An exposed β-strand edge poses two chemical problems at once. Its backbone offers hydrogen bonds to a partner strand, but that partner also has to suit the side chains on either face of the sheet. On the ribosome maturation factor RimP from Culicoidibacter larvae, these mix oily and aromatic groups, which favor burial, with acidic ones, which are costly to take out of water.

Here a 75-residue minibinder against this site was edited by a script, each round starting from the best design so far, called the baseline. All structures and changes in binding described below were predicted by computation, and none was measured.

The target sequence: MFVHEFIDSKHSEIEAIVKQQGAKLYEVSYVREAGNNILRVVVDTEKGIDLDTCVNISDALSVLLDEENTTDDEYFLDVCSPGAEKPLLDIDDVKAAIGNYIAFEFLVPTNGLDEIQGDLEAVNDDVLQVKYNQKGRFKTINVPYNEIKSIRLAVKF

The starting binder: QNKEEYEKLKEEVLELAKKLAKKKPKRITIEPSPGSDTYYILIIIVKKGRINVVNPYQSEETLKEIIEELKKLLQ

Folding the sequences together gives this model.
């Protein structure tokens, strides 16, 4: 099968491999960057990812890729940690991000907004307090976590 | 952290890894030198038209150090 088909059909197995190594799966993607095809598997742990964990994940994924007869043009298998824009996958990730710049999408667009980027100031009873800049004015929104479609760390430009 | 600069560093790591994989088709490990503030390891494994790269530490500083070491290995 092609790498796109592998990702779509084997996502549960990929996540199980990552979890068996004591890590959390943050992203699986197949992208083309600077003329290279990249199967990127982004993983992390609460204490921070280490090399042995990434190597074990890479080796197990290589076995799965081979067992499924996965073939494509030349590509990278890239097992790495999250970059500056780490997805926050659960409320514990969100709480750990207090004091950081984040971006989130509303589950249902709210007040004409579908996304907010701002400083996560607090999380109280699973309600996020976010300070953001709207056209030169700082505003604060309190948003329940269950109204958020997706949330990530962000880079303030 | 400049997003454009960070992405250029990531691209360069992969291009150097590709060149090195063609010369040394087995595992290559890059370790920090003693006294470095940054800890990094890159492993390249070439298998069935796939180049495996493991880089658990993706900071701009770490990527620059990896690039320097890859360039030395290509000389």
């Amino acid at each position: 099968m092609f790498v796109h088909e592998f990702i779509d059909s084997k996502h549960s197995e990929i996540e199980a491999i990552v979890k068996q190594q004591g890590a959390k799966l943050y992203e699986v993607s197949y992208v083309r960057e600077a003329g290279n095809n990249i199967l990127r598997v982004v993983v992390d742990t609460e204490k921070g990812i280490d090399l042995d964990t990434c190597v074990n994940i890479s080796d197990a994924l290589s076995v799965l890729l081979d067992e499924e007869n996965t073939t494509d043009d030349e590509y990278f298998l890239d097992v790495c940690s999250p970059g500056a824009e780490k997805p926050l996958l659960d409320i514990d990730d969100v709480k750990a991000a207090i004091g950081n710049y984040i971006a989130f999408e509303f589950l249902v667009p709210t007040n004409g907004l579908d996304e907010i980027q701002g400083d996560l100031e607090a999380v109280n009873d699973d309600v996020l307090q976010v300070k953001y800049n709207q056209k030169g004015r700082f505003k604060t929104i309190n948003v329940p976590y269950n109204e958020i479609k997706s949330i990530r760390l962000a880079v303030k430009f | 952290q400049n997003k454009e600069e960070y992405e250029k560093l990531k691209e360069e790591v992969l291009e150097l890894a590709k060149k090195l994989a063609k010369k040394k088709p087995k595992r290559i490990t890059i370790e920090p030198s003693p006294g470095s503030d940054t800890y990094y390891i890159l492993i390249i494994i070439v298998k069935k038209g796939r180049i495996n790269v493991v880089n658990p530490y993706q900071s701009e500083e770490t990527l620059k150090e990896i690039i320097e070491e890859l360039k030395k290995l290509l000389q």

In the starting model, the binder's third strand ran along the target's edge, with binder G49, I51, V53 and N55 making backbone hydrogen bonds to target Y75, L77 and V79. On one face of the joined sheet, binder R50, N52 and V54 met a target helix. On the other, the binder's first helix lay across target A34, N36, I38 and F76.

Round 1 tried A17F+I51W+V53L, and the design ranked worse than the start. On the binder's first helix, F17 made fuller contact with target F76 than alanine had. In the pairing strand, W51 spread onto target E74 and Y75, while L53 shifted from target F76 to D78. The backbone pairing survived, so the cost may have come from crowding larger side chains around the same target ring.

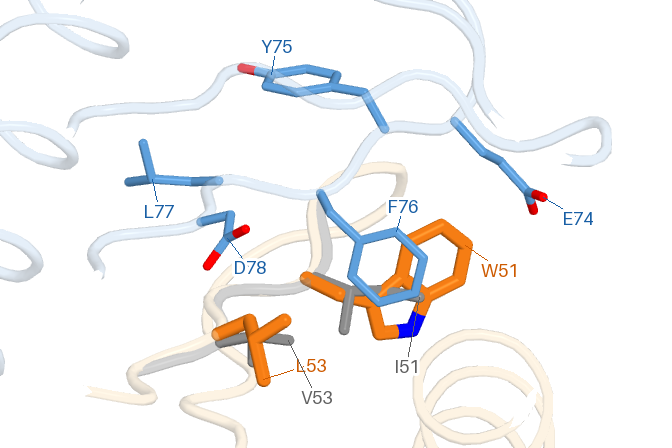
Binder edits I51W+V53L beside target E74 through D78, with old side chains in gray, new ones in orange and target residues in blue. Dashes in these pictures mark polar contacts in a single prediction; the text counts only contacts that most of the models share.

In round 2, E11Y+N52H decreased predicted affinity. The helix residue E11 had rested against target A34, and tyrosine extended that contact to E33. In the binder's strand, H52 stayed against target L77 but only touched S62, to which asparagine had hydrogen-bonded. Bulk at either site could be responsible, and the missing hydrogen bond need not be the cause.

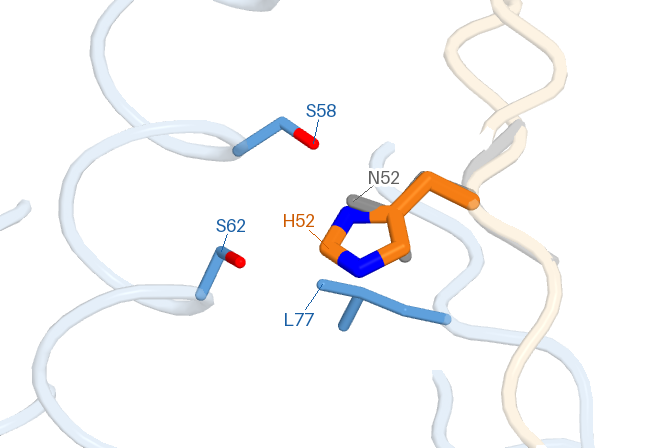
Binder edit N52H with target S58, S62 and L77.

Round 3 brought I41V+R50A, which underperformed in silico. Binder R50 had lain against target S62, L65, Y75 and L77, forming a salt bridge to D66 and a hydrogen bond to Y75. Alanine kept only a contact with Y75. Arginine seems suited to this spot because its long stem can cover nonpolar surface while its charged tip reaches an acid. The shorter V41 in a binder loop also lost hold of target L51, so both edits may have contributed.

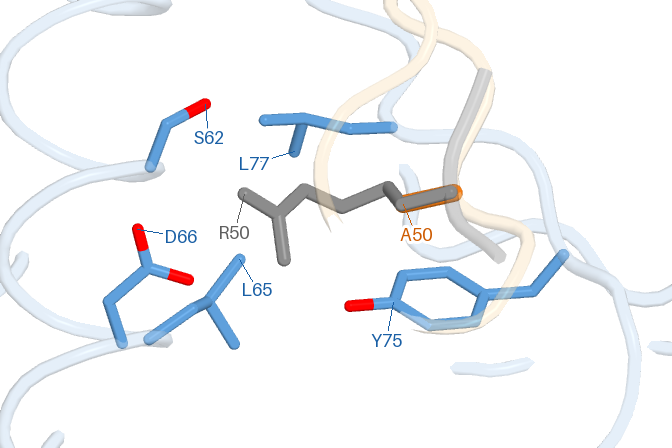
Binder edit R50A with target S62, L65, D66, Y75 and L77.

With E7K+N55I in round 4, the design ranked better and became the baseline. Binder I55 retained the backbone hydrogen bond to target V79 and added another to S81. Isoleucine branches close to the backbone and favors an extended shape, which may have steadied the end of the strand. Binder position 7 had no lasting target contact before or after, although replacing an acid with a base could help at a distance against so acidic a protein.

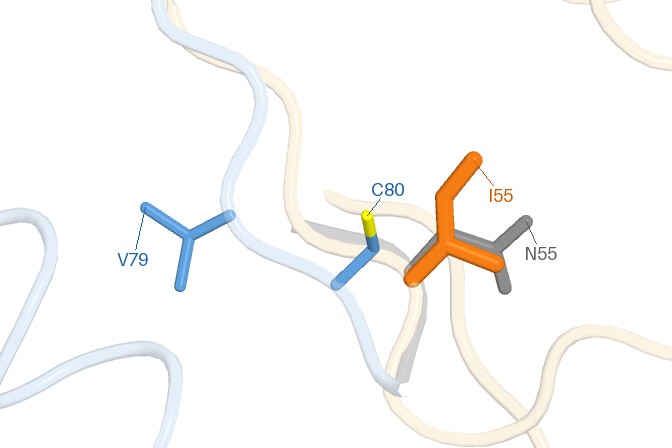
Binder edit N55I with target V79 and C80.

Round 5 tested K47H+I51L, and predicted affinity was essentially unchanged. On the binder's second strand, K47 had only grazed target D66, whereas histidine settled against it and formed a hydrogen bond. Binder L51 reproduced isoleucine's backbone pairing and its contact with target F76, suggesting that a similar aliphatic side chain was tolerated. Neither edit was carried forward.

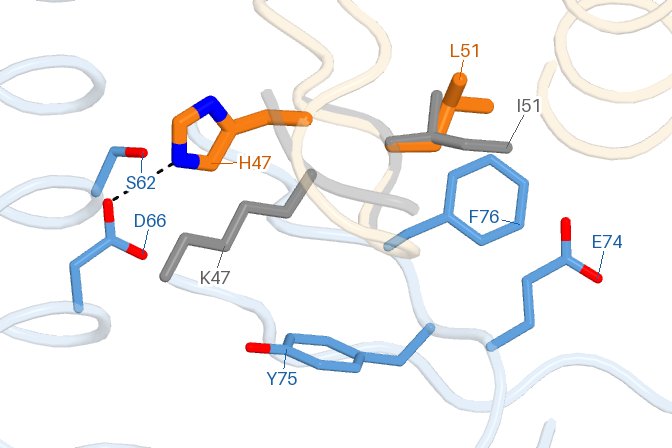
Binder edits K47H+I51L with target S62, D66, E74, Y75 and F76.

K10I+V54F, in round 6, ranked worse than the baseline. Binder K10 had sat near the like charge of target R40 but also formed a salt bridge with D78, and isoleucine made no stable contact. Binder V54 had fitted against C54 and V55 of the target helix. Phenylalanine kept C54 and reached target I49, V79 and C80, while the binder's nearby P56 lost its contacts with target L51, C54 and S81. The ring may have made room for itself by displacing the following loop.

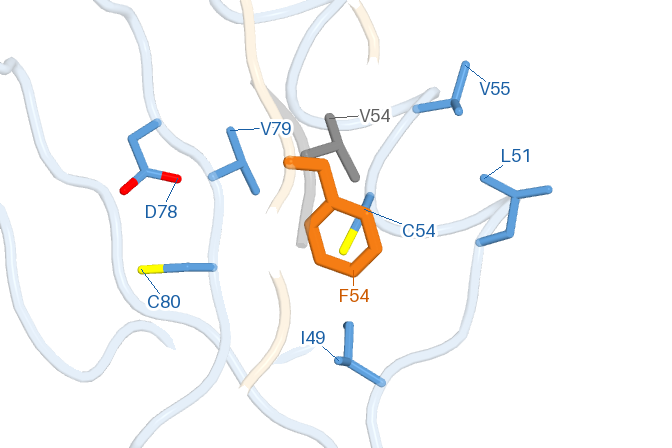
Binder edit V54F with target I49, C54, V55, V79 and C80.

Predicted affinity decreased with R27G+R50I in round 7. Binder I50 still touched target L65 and Y75, but gave up L77, the salt bridge to D66 and the hydrogen bond to Y75. A purely nonpolar group apparently did only part of arginine's job. The binder's loop residue R27 had merely brushed target V55, though glycine there could also have loosened the fold.

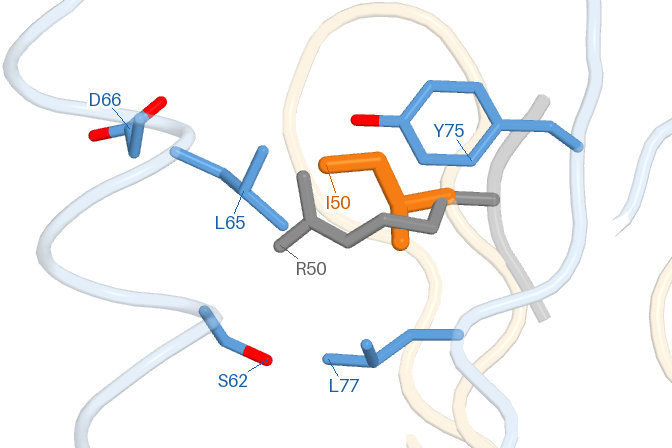
Binder edit R50I with target L65, D66, Y75 and L77.

Round 8 introduced K10E+V54R, and the design ranked far worse. The complex could not be modelled with confidence, so there were no reliable new contacts to read. The old ones suggest two possible problems: binder E10 put an acid where lysine had paired with target D78, and binder R54 put a long, charged group where valine had met the nonpolar target residues C54 and V55.

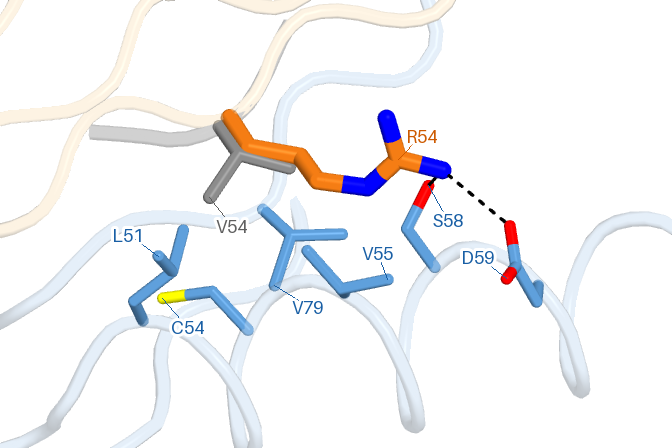
Binder edit V54R with target L51, C54, V55, S58 and V79.

Round 9 combined L14Y+I41Y+N52V, which outperformed the baseline in silico. On the binder's helix, Y14 kept leucine's contacts with target I38 and F76 and added hydrogen bonds to R40 and D78. Tyrosine plausibly fits such a boundary because its ring covers the oily patch while its hydroxyl meets the charged rim. Binder Y41 reached target L51, which I41 no longer held steadily in the baseline, and binder Q58 gained a hydrogen bond to target D78.

There were losses too. Binder V52 stayed against target L77 without the hydrogen bond to S62, binder I55 lost its backbone bond to target V79, and binder K18 lost a salt bridge to target E74. All three edits entered the baseline, with their separate contributions unresolved.

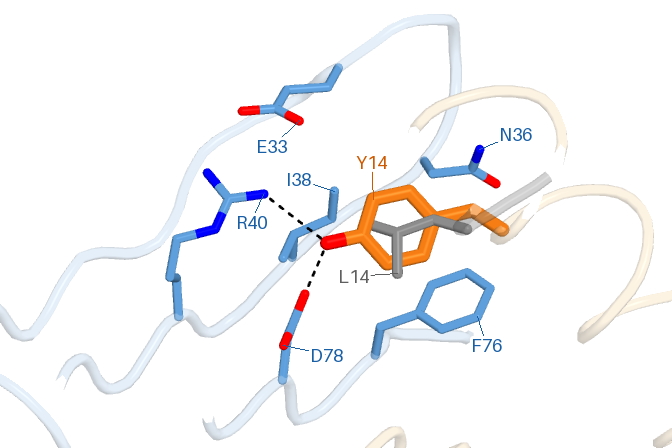
Binder edit L14Y with target I38, R40, F76 and D78.

In round 10, E11K+R50K+I55A ranked worse. Binder K50 preserved the salt bridge to target D66 but lost the hydrogen bond to Y75 and the contact with L77, hinting that arginine's broad, flat tip offered more than charge. Binder K11 still touched target A34, and A55, like I55, only skimmed target V79 and C80, though alanine is a poorer strand former. Elsewhere, binder K47 and Q58 lost their respective interactions with target D66 and C80.

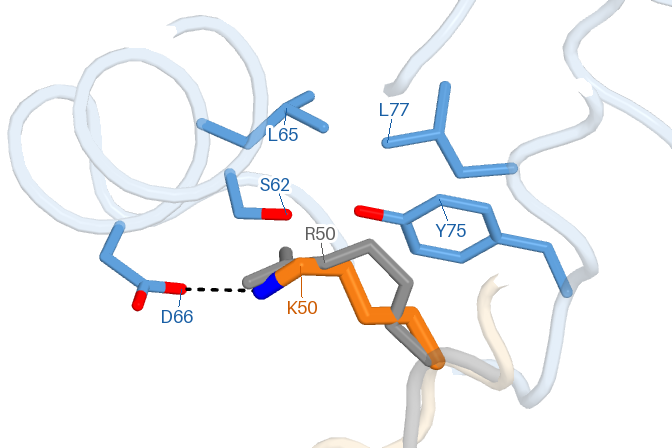
Binder edit R50K with target S62, L65, D66, Y75 and L77.

Round 11 made K22Q+I51E+Q58R, and predicted affinity decreased sharply. Binder E51 maintained the strand pairing but placed a negative charge beside target E74. In the binder's loop, R58 replaced a hydrogen bond to target D78 with a salt bridge, while also approaching the positive target R40. Binder Q22 lost lysine's faint contact with target E74. The new pairings of like charges offer a plausible explanation, though neither was tested alone.

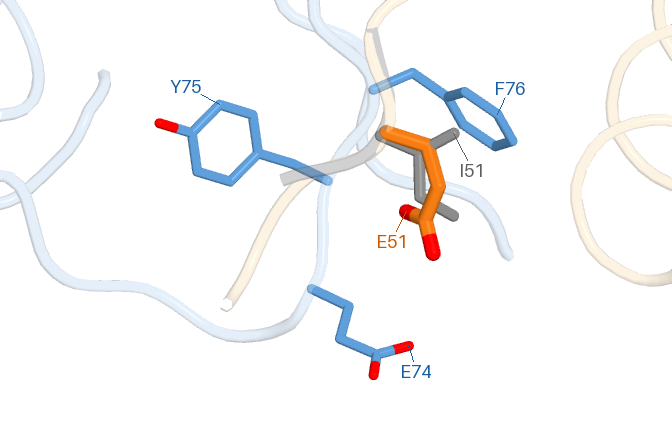
Binder edit I51E with target E74, Y75 and F76.

The round 12 design, R50L+Y57E, underperformed in silico. Binder L50 touched target Y75 and L77 but made none of arginine's polar bonds. The binder's loop residue Y57 had leaned on target I49 and S81 and hydrogen-bonded to the I49 backbone, whereas glutamate retained just a glancing contact with S81. A new salt bridge from binder K3 to target E85 evidently did not make up the difference.

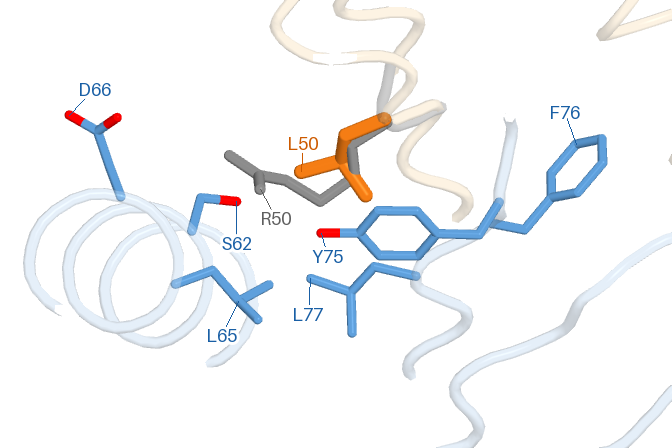
Binder edit R50L with target L65, D66, Y75 and L77.

Y14L+Y57R+Q58Y followed in round 13 and ranked worse. Returning binder position 14 to leucine preserved the contacts with target I38 and F76 but removed the hydrogen bonds to R40 and D78. In the binder's loop, R57 lost the bond to the target I49 backbone, and Y58 lost glutamine's hold on target D78 and C80. Every edit removed hydrogen bonding, so the penalty may have been shared.

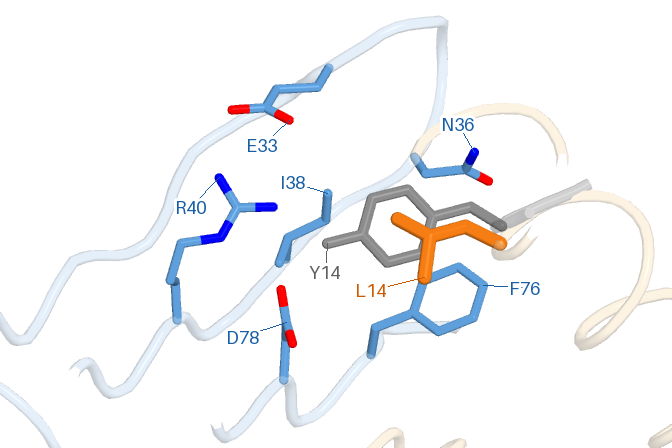
Binder edit Y14L with target I38, R40, F76 and D78.

Round 14 tried G49N+T62V, and predicted affinity increased. Binder G49, just before the pairing strand, had offered only a backbone bond to target Y75. Asparagine kept it and added hydrogen bonds to the backbone of target T71, D72 and D73. A small neutral amide can engage such an acidic loop without bringing in another negative charge. Binder I43 also gained contact with target L51, and binder R50 bonded to the backbone of target S62.

Binder position 62, on the second helix, made no persistent target contact as either residue. That makes N49 the likelier contributor, although an effect of V62 on the fold cannot be excluded. Both edits joined the baseline.

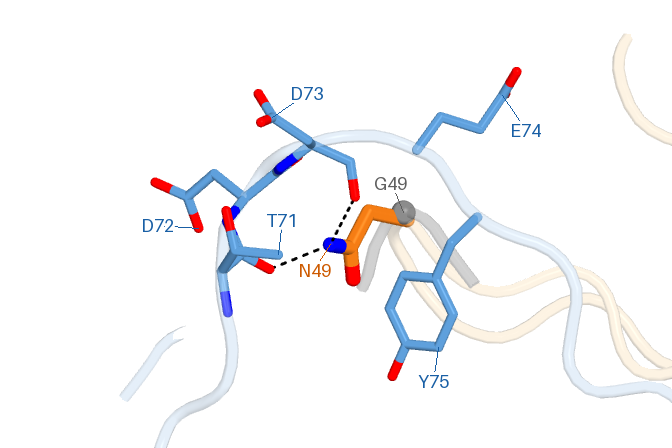
Binder edit G49N with target T71, D72, D73, E74 and Y75.

With Y14K+A17L+Y57L, round 15 underperformed the new baseline in silico. Binder K14 still lay across target I38 and F76 and formed a salt bridge with D78, but lacked tyrosine's hydrogen bond to R40. Binder L57 stayed beside target I49 without bonding to its backbone or touching S81. Closer contact between binder L17 and target F76 apparently could not offset these losses.

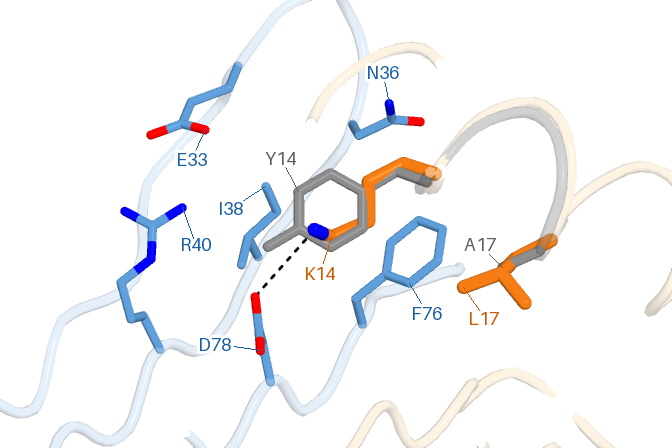
Binder edits Y14K+A17L with target I38, R40, F76 and D78.

Round 16 tested E11D+I51Q+Y57F, which ranked worse. Binder D11 remained on target A34 but sat near the like charge of E33. Binder Q51 held the backbone pairing and target F76 while losing contact with E74. Binder F57 still met target I49, but lost the hydrogen bond to its backbone and the contact with S81. This fits a role for the tyrosine hydroxyl, without isolating it.

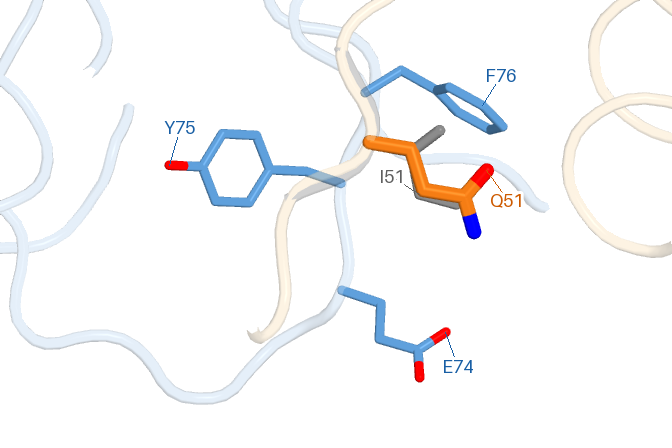
Binder edit I51Q with target E74, Y75 and F76.

In round 17, Y14L+I51R decreased predicted affinity. Binder R51 gained a salt bridge to target E74 and kept both the strand pairing and the F76 contact. However, binder L14 again lacked the hydrogen bonds to target R40 and D78, and binder I43 slipped away from target L51. Salt bridges at a protein surface often yield little because water competes for both charges, so this one may have been outweighed.

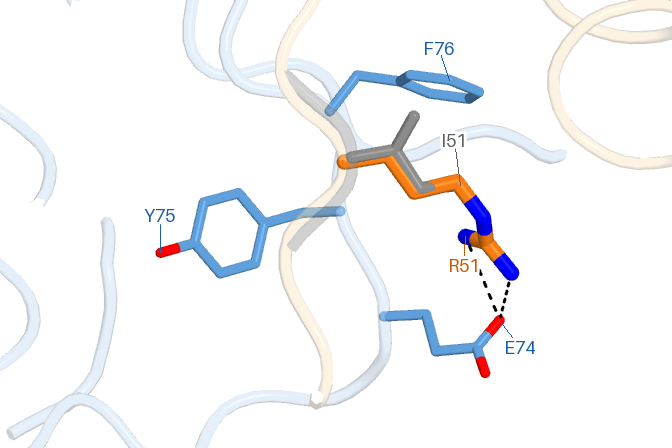
Binder edit I51R with target E74, Y75 and F76.

The best design overall was the one from round 14, carrying E7K+L14Y+I41Y+G49N+N52V+N55I+T62V. It ranked far better than the start, and its interface was predicted with confidence.

Its sequence: QNKEEYKKLKEEVYELAKKLAKKKPKRITIEPSPGSDTYYYLIIIVKKNRIVVVIPYQSEEVLKEIIEELKKLLQ

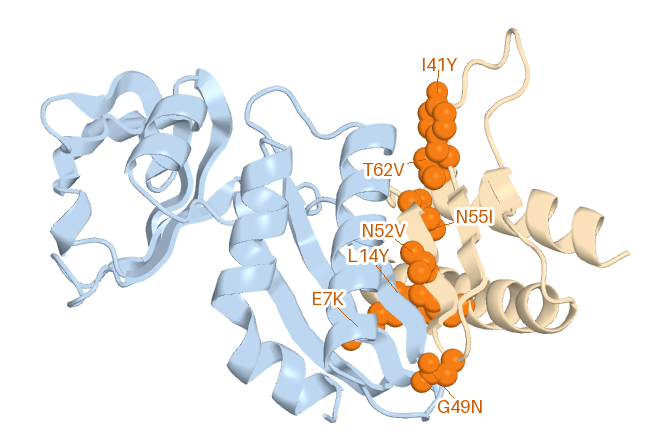
The whole final complex, with the target in pale blue, the binder in pale orange and side chains that differ from the start as orange spheres.

For this target, the predictions favored a binder strand paired with the exposed edge at target Y75, L77 and V79, and lined with compact aliphatic side chains. Binder I51 and V53 covered target F76, with leucine apparently tolerated at 51, while binder V52 and V54 met target L77 and C54. Binder position 50 did best as arginine, which combined nonpolar contact with bonds to target D66 and Y75. Every design that replaced it ranked worse, including the one with lysine.

Around that core, the predictions favored neutral side chains able to hydrogen-bond: binder Y14 for target R40 and D78, binder N49 for the backbone of the target's acidic loop, binder Y57 for the backbone of target I49, and binder Q58 for target D78. They disfavored designs with large aromatics at binder positions 51 or 54 and designs lacking either Y14 or Y57. The steepest predicted losses came in designs that put an acid at binder position 51 or an arginine at 54, alongside other charge changes. Because edits always came in groups, each of these preferences remains an inference from the computed pattern.